# Fitting a nanobody to a lipocalin-like protein

The nanobody in this tutorial covers a patch of strands and neighboring loops on a lipocalin-like protein from Sphingobacterium. This surface mixes charged side chains with aromatic rings and exposed isoleucines.

Target sequence: MITQLQKQYGGTWIDRKTTRCLQITFDNDQFVTIIDWTRKYQSREHGDVYKAYIKKDTLVMPEDKDHHAPYSEITIENNKLIYRTKSTGIQKISIWDKQVFSRK

Starting nanobody: QVQLVESGGGSVQAGGSLRLSCAASGYPLRDAIVGWFRQAPGKEREGVAALSSSVGETYYADSVKGRFTVSLDNAKNTVYLQMNSLKPEDTALYYCAAFVRDDDRISPRDYDVYWGQGTQVTVSA

All structures and mutation effects here come from a model's predictions, not from measurements. Residues are numbered sequentially along each chain, without an antibody numbering scheme. Mutations are always in the binder, whose three binding loops are called CDRs, and each mutant is built from and compared with the best design so far.

## 1. L51Q, S54L, P108L, R109K

What happens when L51Q and S54L in CDR2 join P108L and R109K in CDR3?

The mutant greatly underperforms the start in silico and is dropped. Originally, S54 hydrogen-bonds to target D97 and K98, P108 rests against target R20, D36 and W37, and R109 forms a salt bridge with target D48. The mutant cannot be placed reliably, so its contacts are unknown.

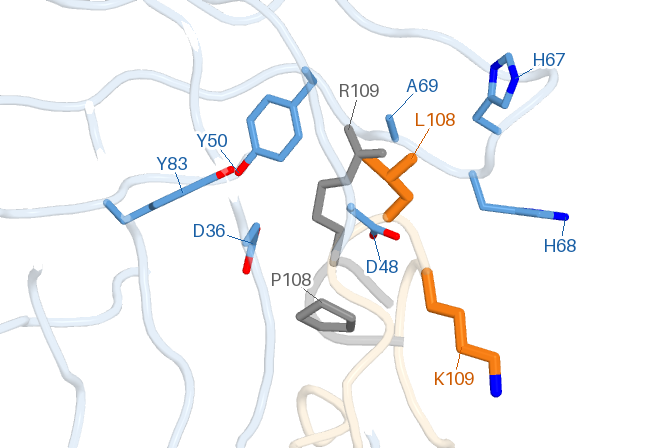
P108L and R109K overlaid on the earlier pose near target D36, D48 and Y50, with old side chains gray, new ones orange and target residues blue. Throughout, dashed lines are the polar contacts of just the one model drawn; a bond that most other predictions lack is treated as absent in the text.

## 2. Y59R, D102N, D103L

How does CDR2's Y59R fare with D102N and D103L, which remove negative charges from CDR3?

They are predicted to boost binding and are carried forward. L103 trades a salt bridge to target K40 for packing against target T18 and T38, plus a backbone hydrogen bond to the latter. Leucine may suit these threonines' methyl groups. Credit could be shared, since R59 keeps target I93 and adds I95. Position 102 makes no stable contact either way.

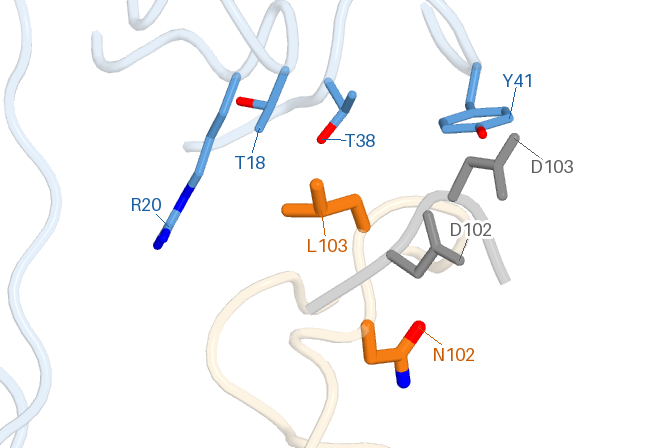
D103L and D102N, with the old binder overlaid on the new pose and target T18, R20, T38 and Y41.

## 3. F99L, R105G, I106P, V113I

What comes of reshaping CDR3 with F99L, R105G, I106P and V113I?

By the model, this mutant is more likely to bind, making it the best design so far. L99 still covers target G89 and I90, and G105 retains the backbone hydrogen bond to target Q42. P106 loses a backbone bond to target D48, but R109 now forms a salt bridge there, and L103 reaches target R20. Glycine and proline may help the loop settle.

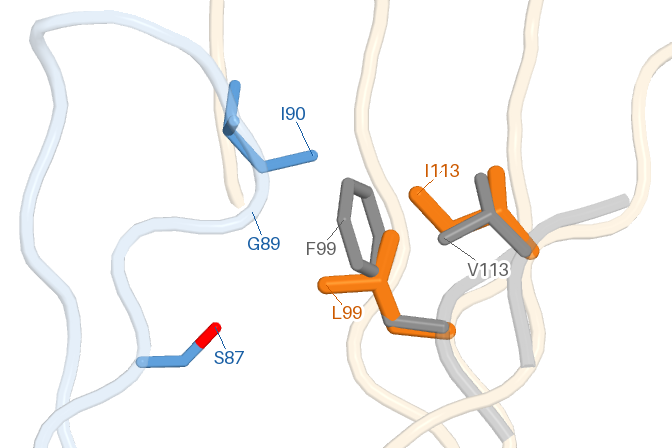
F99L and V113I beside target S87, G89 and I90.

## 4. E57I, D104F, R109V

What if charges become hydrophobic through E57I in CDR2 and D104F and R109V in CDR3?

Predicted binding weakens sharply, and the mutations are discarded. Beforehand, E57 hydrogen-bonds to the backbone of target W96, D104 lies against target Y41, and R109 pairs with target D48. No dependable pose emerges, although valine's inability to form that salt bridge may contribute.

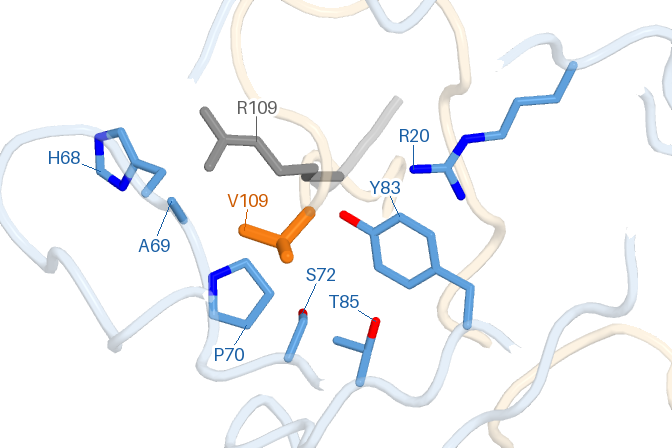
R109V overlaid on the earlier pose near target H68, A69 and P70.

## 5. E57S, L103D, P108A, D110E

Where does CDR2's E57S lead alongside L103D, P108A and D110E in CDR3?

This set underperforms badly in silico and is left behind. Its placement is uncertain. L103 and P108 both lean on target R20 in the parent, and smaller side chains plausibly cover that area less well.

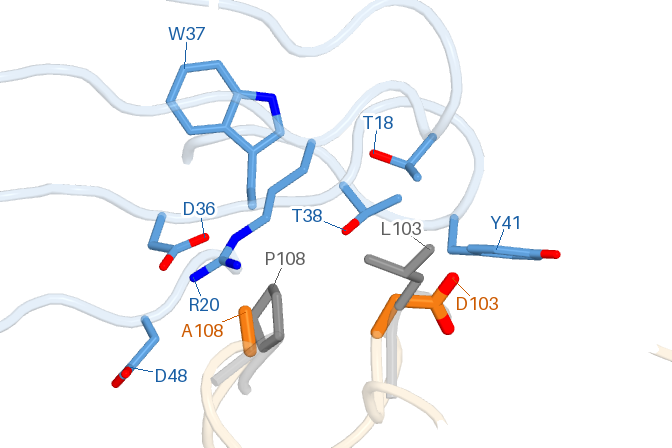
L103D and P108A with target T18, R20, W37 and T38.

## 6. S52D, T58F, S107D

How does the design respond to S52D and T58F in CDR2 with S107D in CDR3?

It becomes far less likely to bind, by the model, so none is kept. S52 had hydrogen-bonded to the backbone of target W96, and S107 to target D48. An aspartate facing D48 could be repelled, but there is no trustworthy pose to check.

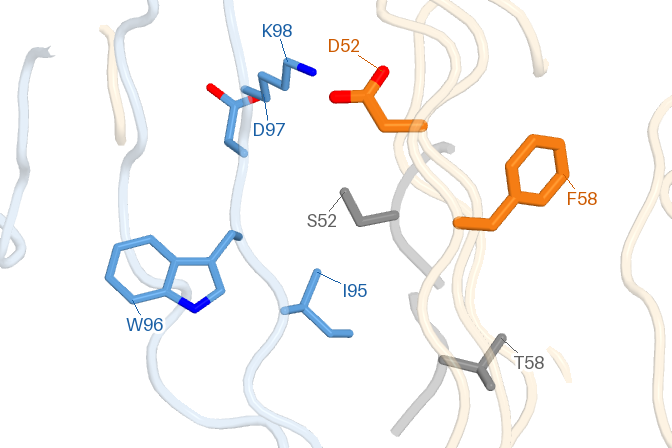
S52D and T58F near target I95, W96 and D97.

## 7. R59Y, L103E, D104E, S107R

What follows from reversing a CDR2 mutation with R59Y while adding L103E, D104E and S107R in CDR3?

The combination is predicted to diminish binding, and mutant 3 stays. Y59 loses target I95, E103 loses target R20, and R107 only grazes target D48, whose salt bridge with R109 also disappears. A new backbone hydrogen bond from E104 to target Q42 apparently cannot compensate.

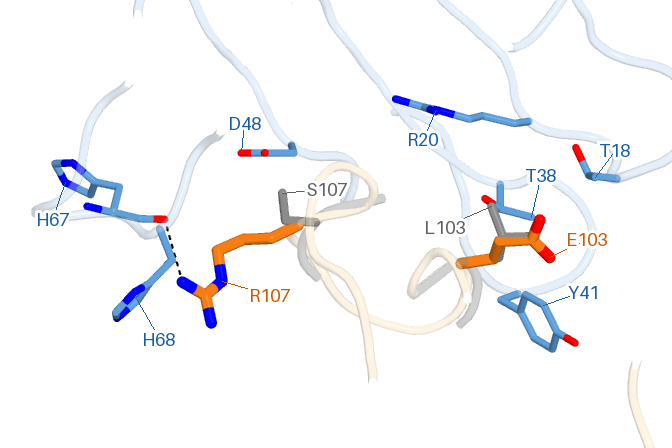
L103E and S107R among target T18, R20, Y41 and D48.

## 8. L51P, E57G

What do L51P and E57G do within CDR2?

They are predicted to weaken binding severely and are set aside. L51 had only brushed target I95, while E57 had packed against it. The model finds no convincing arrangement for the mutant, perhaps because rigid proline and flexible glycine disturb the loop's shape.

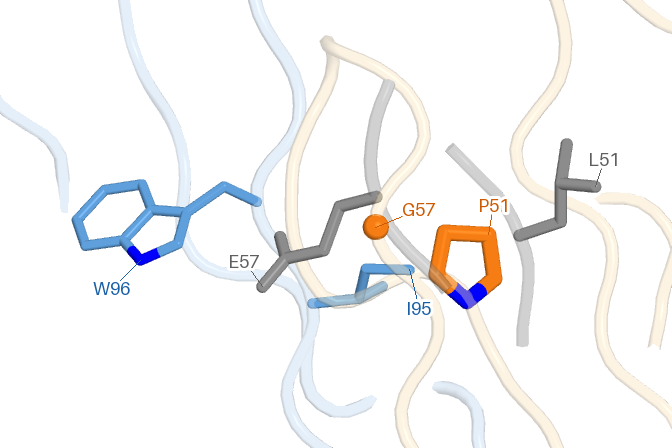
E57G and L51P overlaid on the earlier pose beside target I95 and W96.

## 9. E57I, S107Y, P108F

How do aromatic rings in CDR3, from S107Y and P108F, combine with CDR2's E57I?

The mutant underperforms by a wide margin in silico, leaving mutant 3 in place. The rings replace compact residues that met target D48, R20 and W37. They may fit poorly there, though the new pose is too uncertain to tell.

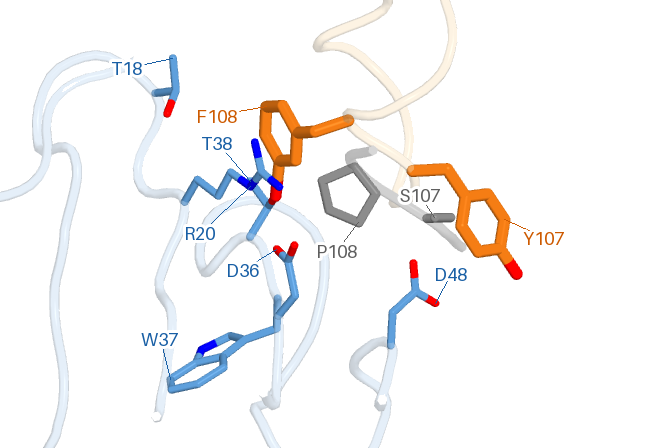
P108F and S107Y with target R20, D36, W37 and D48.

## 10. T58R, D110T

What results from T58R in CDR2 and D110T in CDR3, both shifting the charge toward positive?

The pair outperforms mutant 3 in silico and gives the best design so far. R58 has no lasting contact, whereas threonine grazed target I95. Position 110 extends its light touch on target H68 to H67 and A69, and R109 gains packing on target A69. These small shifts explain the gain only partly.

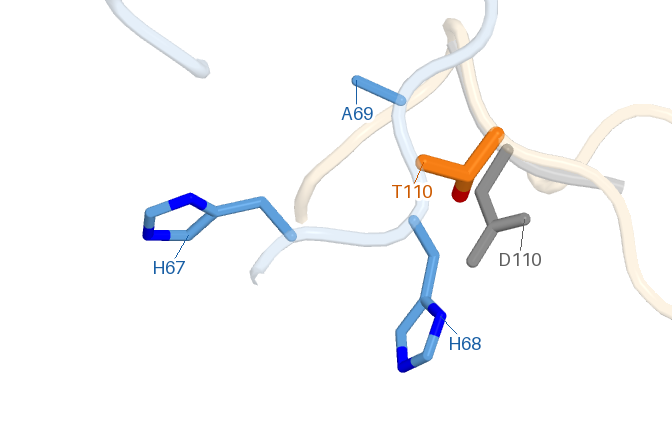
D110T beside target H67, H68 and A69.

## 11. S54Y, R59E, D104I, Y111H

What about S54Y and R59E in CDR2, plus D104I and Y111H in CDR3?

Predicted binding diminishes steeply, so mutant 10 stays. Y54 lies against target K98 and V100 but lacks serine's hydrogen bonds. E59 loses target I95, and H111 loses target T85 while still bonding to target D97. I104 keeps target Y41. Any of the losses could matter.

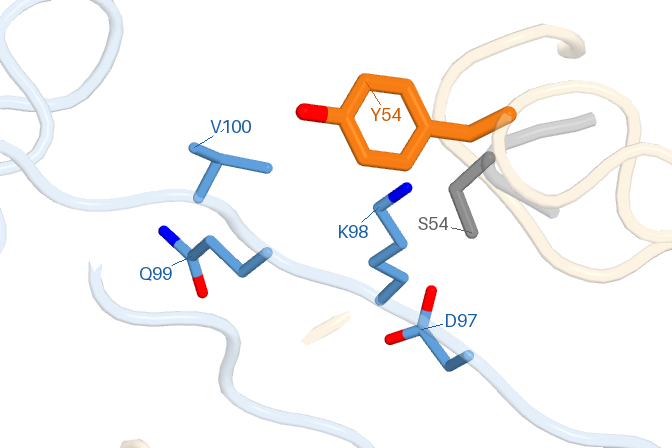
S54Y near target D97, K98 and V100.

## 12. L51I, E57H

Do L51I and E57H in CDR2 change the picture?

Predicted binding is about the same, and mutant 10 is retained. I51 skims target I95 as leucine did. H57 gives up glutamate's packing on target I95 and its hydrogen bond to target W96, suggesting that those contacts are dispensable here.

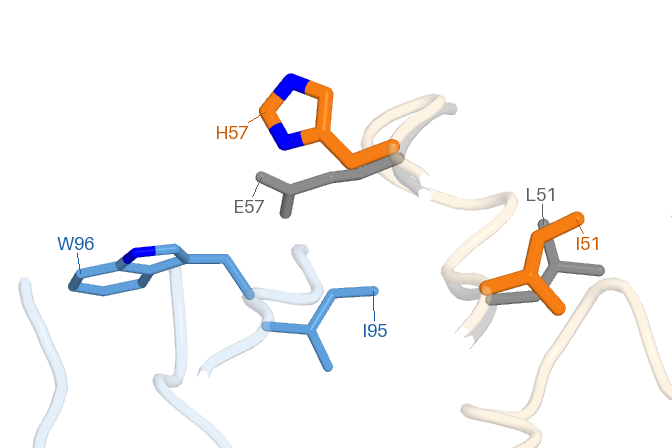
E57H and L51I beside target I95 and W96.

## 13. S54I, P108A, R109Y, Y111E

How does CDR2's S54I play out with P108A, R109Y and Y111E in CDR3?

The model rates binding much less likely, and the set is dropped with its pose unresolved. S54 and Y111 had both hydrogen-bonded to target D97. Isoleucine's side chain cannot do so, and glutamate may repel the acid. R109Y also removes the charge that paired with target D48.

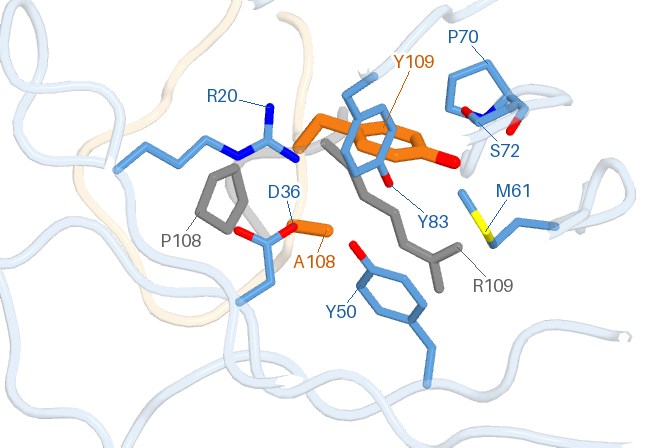
R109Y and P108A overlaid on the earlier pose near target R20, D36 and Y50.

## 14. E57W, R101L

What if E57W enlarges a CDR2 side chain while R101L neutralizes one in CDR3?

Together they are predicted to weaken binding greatly, and neither is kept. Although close to the like-charged target R20, R101 had formed a salt bridge with target D97 and a hydrogen bond to target Q99. Losing these may hurt, as may tryptophan's bulk, but no reliable structure shows which.

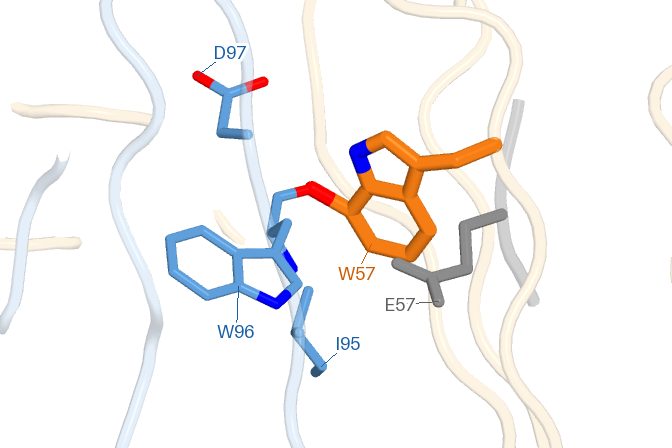
E57W with target I95, W96 and D97.

## 15. L99G, S107G

What is the effect of removing CDR3 side chains with L99G and S107G?

This mutant falls far short of mutant 10 in silico and is discarded. G99 scarcely reaches target I90, and G107 loses serine's hydrogen bond to target D48. Packing by binder A50, L103 and P108 also thins, suggesting a looser interface.

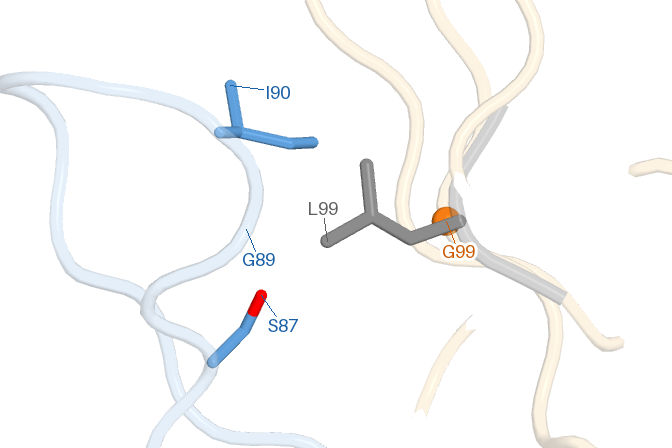
L99G beside target S87, G89 and I90.

## 16. S54D, S107G, P108A

How do S54D in CDR2 and the smaller S107G and P108A in CDR3 compare?

They are predicted to diminish binding substantially and go no further. D54 loses the hydrogen bond to target D97, possibly through repulsion. G107 bonds to target D48 through its backbone, while A108 keeps target R20 but releases D36 and W37.

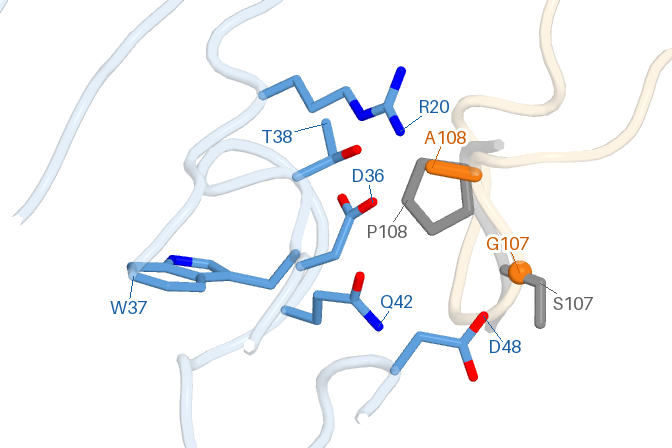
P108A and S107G among target R20, D36, W37 and D48.

## 17. D31E, G35I, P108F, T110P

What happens when CDR1's D31E and G35I accompany CDR3's P108F and T110P?

The mutant underperforms heavily in silico and is not adopted. E31 preserves the salt bridge to target K17, and P110 gains packing on target P70. However, F108 leaves proline's site and merely skims the target loop from H67 to P70. The bulkier I35 may also disturb binder A50, which loses target I90.

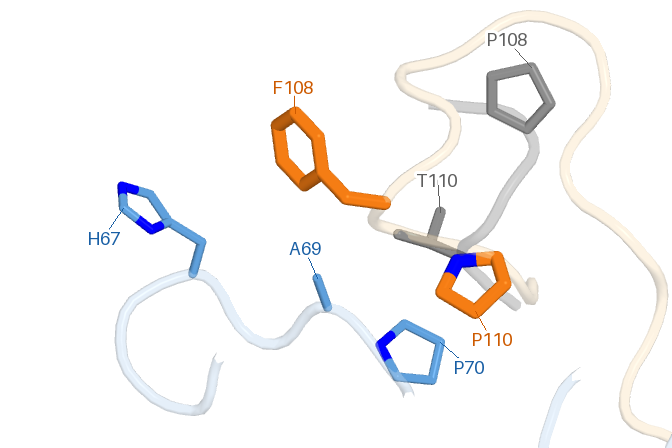
P108F and T110P near target H67, A69 and P70, with the old binder overlaid on the new pose.

## What this target wants

The best design overall is mutant 10, which far outperforms the start in silico and has a confidently predicted interface. It carries T58R, Y59R, F99L, D102N, D103L, R105G, I106P, D110T and V113I.

Final sequence: QVQLVESGGGSVQAGGSLRLSCAASGYPLRDAIVGWFRQAPGKEREGVAALSSSVGERRYADSVKGRFTVSLDNAKNTVYLQMNSLKPEDTALYYCAALVRNLDGPSPRTYDIYWGQGTQVTVSA

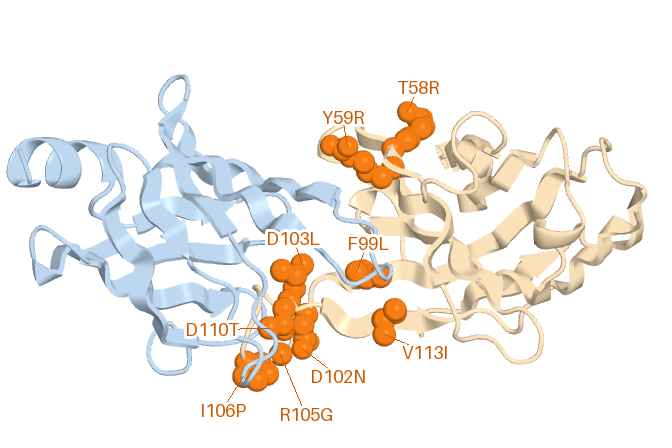
The final complex, with the target pale blue, the binder pale orange and side chains that differ from the start as orange spheres.

Because mutations always came in groups, individual preferences are inferences. The predictions favor covering target I90, I93 and I95 with the nonpolar surfaces of binder I33, F37, A50 and L99 and the long side chain of R59. Around target D97, they favor hydrogen-bond donors: a small serine at binder position 54, arginine at 101 and tyrosine at 111. Target D48 similarly suits binder S107 and R109, while target K17 pairs with binder D31.

Near target R20, the predictions favor leucine over an acid at binder position 103, and compact proline at 108. Position 57 accepts histidine alongside L51I, although every other mutant altered there fares far worse. The model's results argue against placing acids opposite target D48 or D97, stripping binder positions 99 and 107 to glycine, or replacing binder S54, P108 or R109.